Side-chain substitutions in an antibody Fv designed against ribosome-binding factor A

A lysine in a surface loop, approached by both antibody chains, was the most distinctive residue of this site on ribosome-binding factor A from Peptoniphilaceae. All structures and effects on binding described here were computed, and none was measured.

Target sequence: MNSKRTQQISEEVRRAISDVIQNKLKDPRVPDIVSVSRVDVTNDLSFAKVYISFFTNEVEEAMQGINSSKGFIKKELSRMIKLRAMPELIFIHDDSIERGLEMNRLINEVNHGNRRDS

Starting Fv: VH: QVQLQQSGPRLVRPSQTLSLTCAISGDSVSSGSVLWSWIRQSPSRGLEWLGRTYYGTRWKDDYAVSVKSRITVNPDTSRNQFTLQLNSVTPEDTALYYCARIEKYGPDAGLQFHYWGQGTLVTVSS VL: QSALTQPASVSGSPGQSITISCTGTSSDDDELNTISWYQQHPDKAPKVLLYEVSKRASGVSSRFSGSKSGNTASLTISGLQAEDQADYHCSSVNHTELWVFGGGTKLTVL

Heavy- and light-chain residues carry the prefixes H: and L:, and target residues carry none. Numbering is sequential along each chain and follows no antibody scheme.

In the starting model the lysine, Lys26, formed a salt bridge with H:Asp62 and lay against L:His95 and L:Leu98, while its backbone hydrogen-bonded to H:Arg52 and L:His95. The heavy chain covered the nearby loop residues Pro28, Arg29 and Asp32, and the light chain reached the helical stretch from Ser68 to Phe72. Each step was built on and compared with the best design so far, called the template.

Step 1 was H:Y105E in CDR-H3, where the tyrosine rested against Glu58. Computed binding went down sharply, and the template was kept. The variant had no reliable bound arrangement, but replacing a broad ring with a carboxylate beside Glu58 plausibly traded packing for charge repulsion.

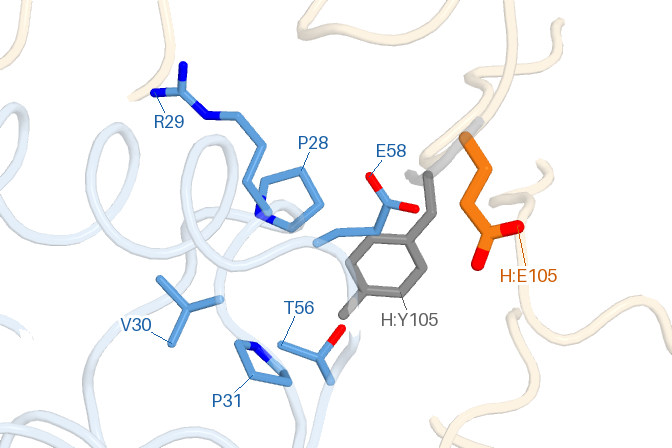
H:Y105E overlaid on the template pose near Pro28, Arg29 and Glu58, with the old side chain gray, the new one orange and target residues blue. These views use one predicted model apiece and draw its polar contacts as dashes; some don't hold up in repeat predictions, and the text doesn't count them.

Step 2 combined H:L111H in CDR-H3 with L:D30K in CDR-L1. The leucine touched Pro28 and Arg29, and the aspartate lay against Ser68 and Ser69 while hydrogen-bonding to the backbone of Gly71 and Phe72. The pair was predicted to be harmful and was dropped. The complex could not be modelled with confidence. Histidine is more polar than leucine, and lysine cannot accept hydrogen bonds from backbone amides as aspartate can, so either substitution could have been responsible.

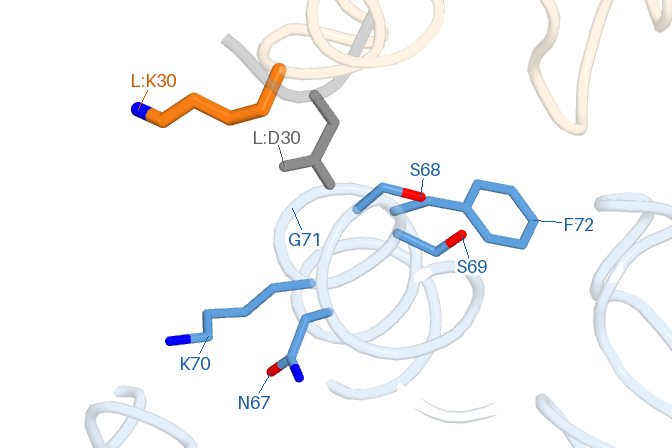
L:D30K overlaid on the template pose beside Ser68, Ser69, Gly71 and Phe72.

In step 3, H:L35F replaced a CDR-H1 leucine that contacted Pro28. A large fall in computed binding followed, so the leucine stayed. The new contacts were uncertain, but the rigid ring may have been too bulky for the space beside the proline.

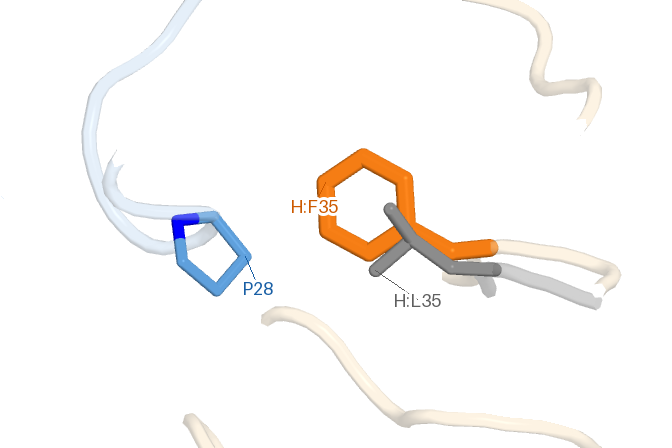
H:L35F and the target's Pro28.

Step 4, L:D28S, altered a CDR-L1 aspartate that only grazed Gly71 and Phe72. It was predicted to be harmless but offered no gain, and the template was unchanged. The serine made no lasting target contact, suggesting that this peripheral side chain contributed little.

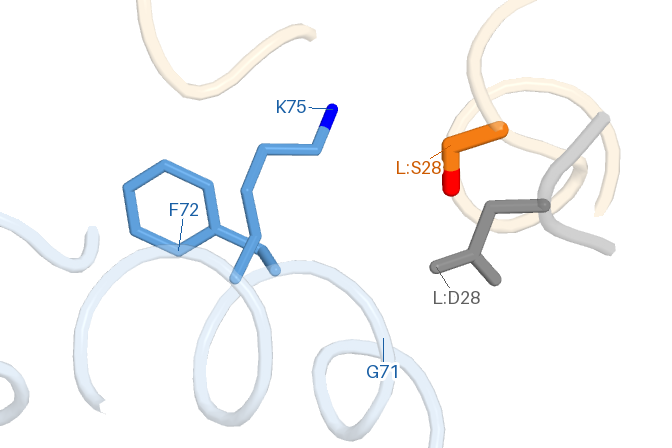
L:D28S with Gly71, Phe72 and Lys75.

Step 5 paired H:Y105M, at the tyrosine on Glu58, with L:E52R in CDR-L2, where the glutamate formed a salt bridge with Arg29 but also sat near the like-charged Glu61. Computed binding went down, and neither substitution was retained. No dependable pose emerged. Arginine may have been repelled by Arg29, or methionine may have packed less well than the flat ring; the two effects were not separated.

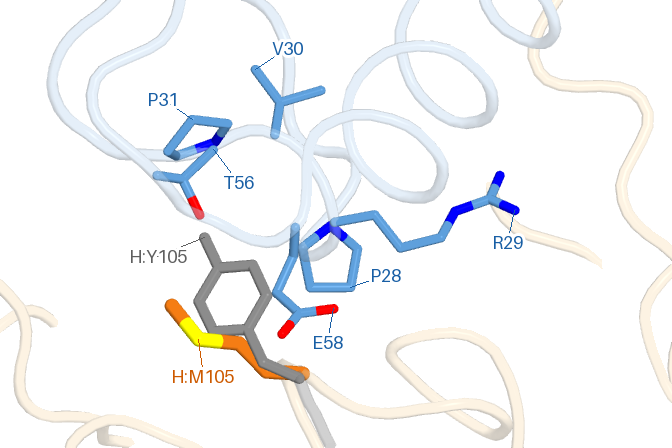
H:Y105M placed on the template pose near Pro28, Arg29 and Glu58.

Step 6 introduced H:L111E alone, at the leucine lying on Pro28 and Arg29. The substitution was predicted to be harmful and was set aside. Its contacts could not be assigned reliably. Although glutamate could in principle pair with Arg29, partly burying a charge near Pro28 and Asp27 probably cost more than it returned.

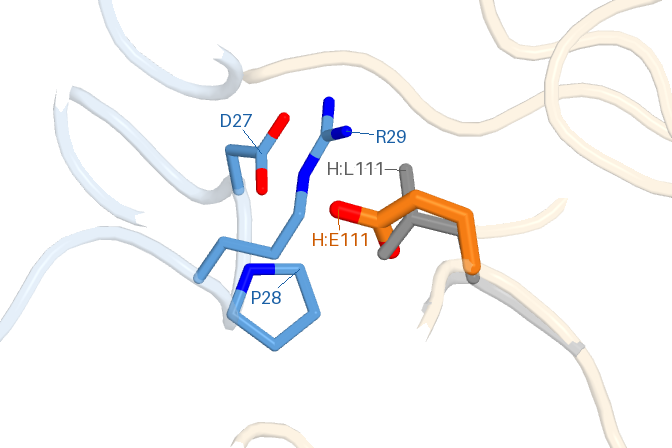
H:L111E placed on the template pose beside Asp27, Pro28 and Arg29.

Step 7 tested H:L35V at the CDR-H1 leucine touching Pro28. Computed binding went up, and the variant became the template. Valine preserved the proline contact, and H:Tyr54 now packed against Pro28 as well. Together with the phenylalanine result, this suggested a tight space in which a smaller nonpolar residue let its neighbours settle around the proline.

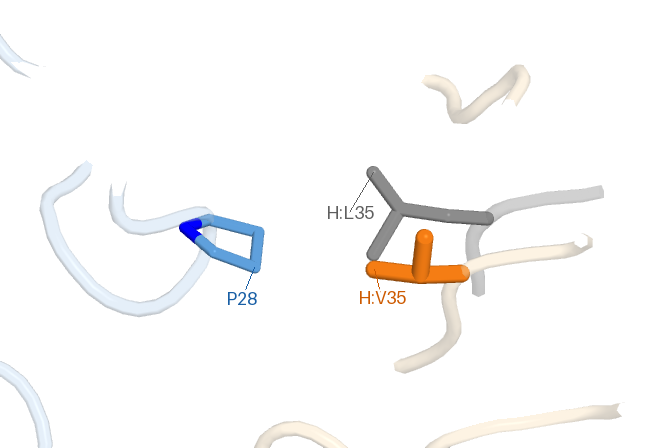
H:L35V and the target's Pro28.

Step 8 joined H:L111F, at the leucine contacting Pro28 and Arg29, with L:D28G, at the aspartate skimming Gly71 and Phe72. The combination was predicted to be helpful, and both substitutions entered the template. The phenylalanine lay against Asp27 and Pro28, the glycine had no persistent target contact, and the salt bridge from L:Glu52 to Arg29 was lost. A larger nonpolar surface at H:111 may have suited the loop, consistent with the losses seen in the histidine and glutamate variants. Glycine could also have relaxed CDR-L1, however, so neither substitution could be credited alone.

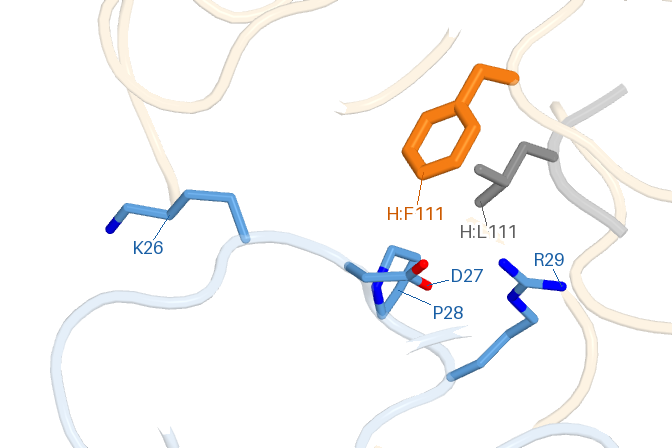
H:L111F with Lys26, Asp27, Pro28 and Arg29.

In step 9, L:T96Y replaced a CDR-L3 threonine that had no stable contact with the target. Computed binding rose, and the tyrosine was carried forward. Its ring packed against Phe72, it hydrogen-bonded to Glu76 and Arg79, and L:Asp29 gained a contact with Gly71. Tyrosine apparently spanned a gap that threonine could not, meeting both the aromatic and the charged residues of the helix.

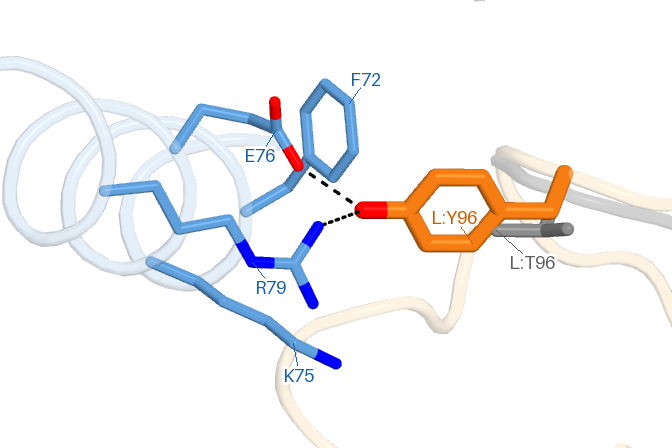
L:T96Y with Phe72, Lys75, Glu76 and Arg79.

Step 10 comprised L:L32Y in CDR-L1 and L:H95N in CDR-L3. In the template, the leucine touched Lys26 and Asp27, while the histidine lay against Leu25 and Phe72 and hydrogen-bonded to Ser69. Together they were predicted to be very harmful, and both were discarded. The tyrosine contacted Ser68 and bonded to Ser69, having left the loop. The asparagine touched Lys26 and Phe72 and bonded to the Lys26 backbone, but missed Leu25 and Ser69. The new polar contacts probably did not repay the lost packing, though each substitution's share remained unknown.

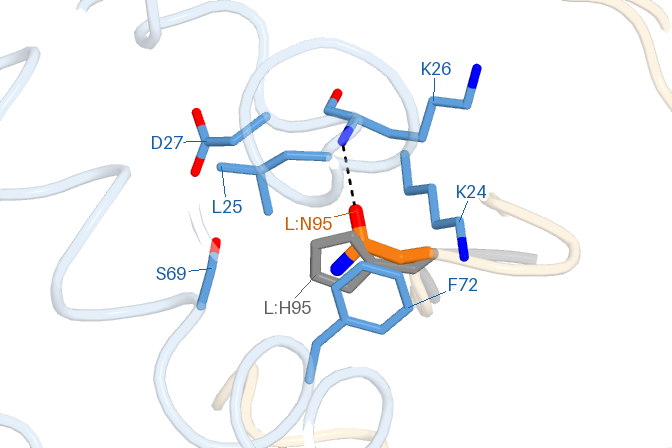
L:H95N with Leu25, Lys26, Ser69 and Phe72.

Step 11, L:H95M, changed only that histidine between Leu25, Ser69 and Phe72. Computed binding dropped steeply, leaving the template as it was. Methionine touched Lys26 and Phe72 but neither Leu25 nor Ser69. Elsewhere, L:Asp29 lost its contact with Gly71 and its backbone hydrogen bond to Phe72, and H:Lys60 no longer packed against Asp32. Histidine seemed to fit because it offered both a flat ring and hydrogen bonding, a combination that methionine and asparagine lack.

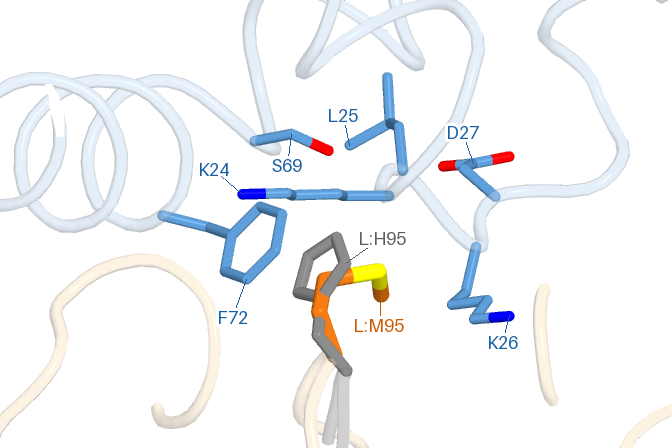
L:H95M with Leu25, Lys26, Ser69 and Phe72.

Step 12 was H:E103D, at a CDR-H3 glutamate without a consistent target contact. Computed binding stayed about level, and the substitution was not adopted. Aspartate likewise made no steady contact, although L:Asp30 now touched Lys75. Keeping the same charge away from the target presumably disturbed little.

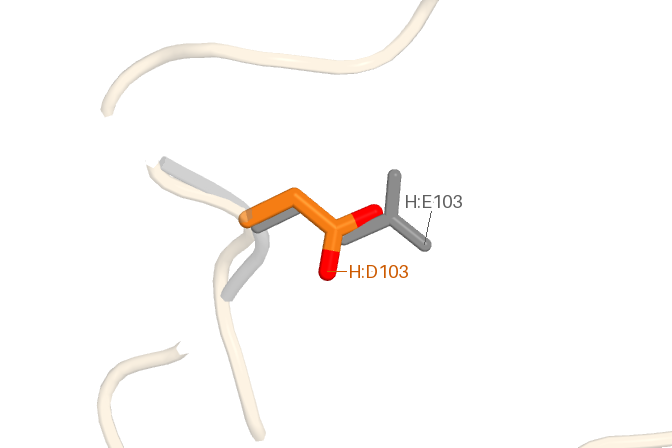
H:E103D, with no target residue close enough to be drawn.

In step 13, H:K104Q replaced the adjacent CDR-H3 lysine, which rested on Pro28. This was predicted to be strongly harmful, and the lysine was retained. No trustworthy pose was available to explain the size of the loss. The lysine's long hydrocarbon chain may have covered the proline, or its charge may have helped hold CDR-H3 in shape.

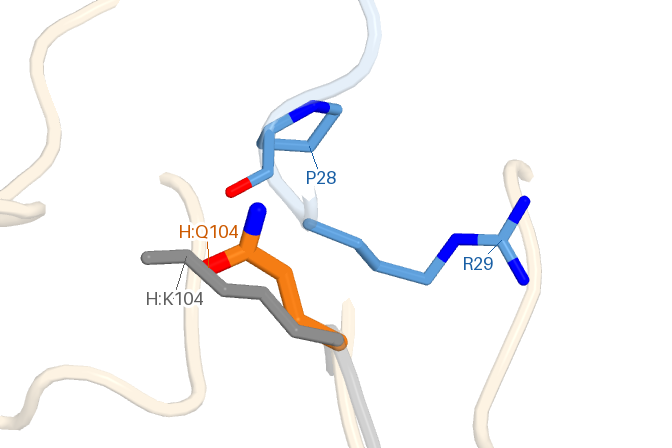
H:K104Q overlaid on the template pose beside Pro28 and Arg29.

Step 14 made L:V93F at a CDR-L3 valine that did not stably touch the target. Computed binding went up, and this variant became the template. The ring packed against Lys26, L:Asp30 regained hydrogen bonds to the backbone of Gly71 and Phe72, and L:Tyr96 added packing against Glu76. In exchange, H:Phe111 lost its contact with Pro28, and L:Asp29 lost those with Gly71 and Phe72. The larger side chain probably filled space along the lysine, with the surrounding loops adjusting to it.

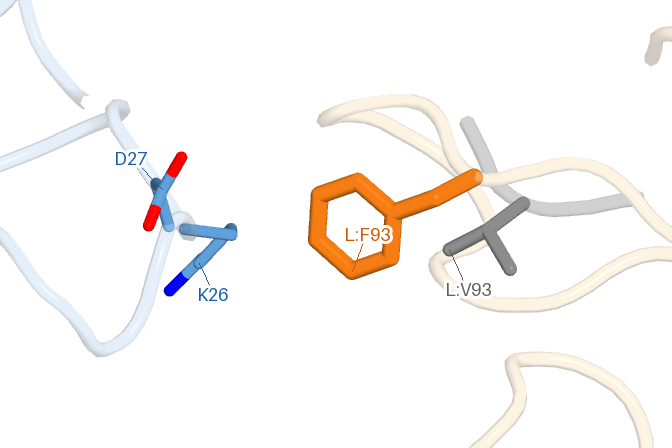
L:V93F with Lys26 and Asp27.

The design from step 14 was the best overall, with computed binding far above that of the start and a confidently predicted interface. It carried H:L35V, H:L111F, L:D28G, L:V93F and L:T96Y.

Final Fv: VH: QVQLQQSGPRLVRPSQTLSLTCAISGDSVSSGSVVWSWIRQSPSRGLEWLGRTYYGTRWKDDYAVSVKSRITVNPDTSRNQFTLQLNSVTPEDTALYYCARIEKYGPDAGFQFHYWGQGTLVTVSS VL: QSALTQPASVSGSPGQSITISCTGTSSGDDELNTISWYQQHPDKAPKVLLYEVSKRASGVSSRFSGSKSGNTASLTISGLQAEDQADYHCSSFNHYELWVFGGGTKLTVL

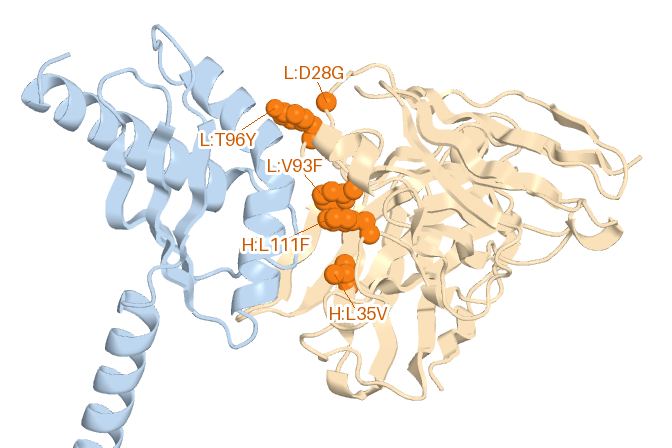
The whole final complex, with the target pale blue, the Fv pale orange and side chains that differ from the start as orange spheres.

Taken together, the predictions favored a binder that enclosed the Lys26 loop and also reached the neighbouring helix. At Lys26, this meant an acid at H:62, a backbone hydrogen bond from H:Arg52 and nonpolar cover from L:Phe93 and L:Leu98. Pro28 was best served by a small nonpolar residue at H:35 together with H:Tyr54 and H:Lys104. H:Phe111 lay on Asp27, H:Tyr105 spread across Arg29, Glu58 and Glu61, and H:Thr57, H:Arg58 and H:Lys60 held Asp32. Toward the helix, the predictions favored histidine at L:95 to bridge from the loop, tyrosine at L:96 to reach Phe72 and Glu76, and a hydrogen-bond acceptor at L:30, although that position was never varied alone. They disfavored a bulky ring at H:35, glutamate at H:105 or H:111, and the tested replacements of H:Lys104 and L:His95.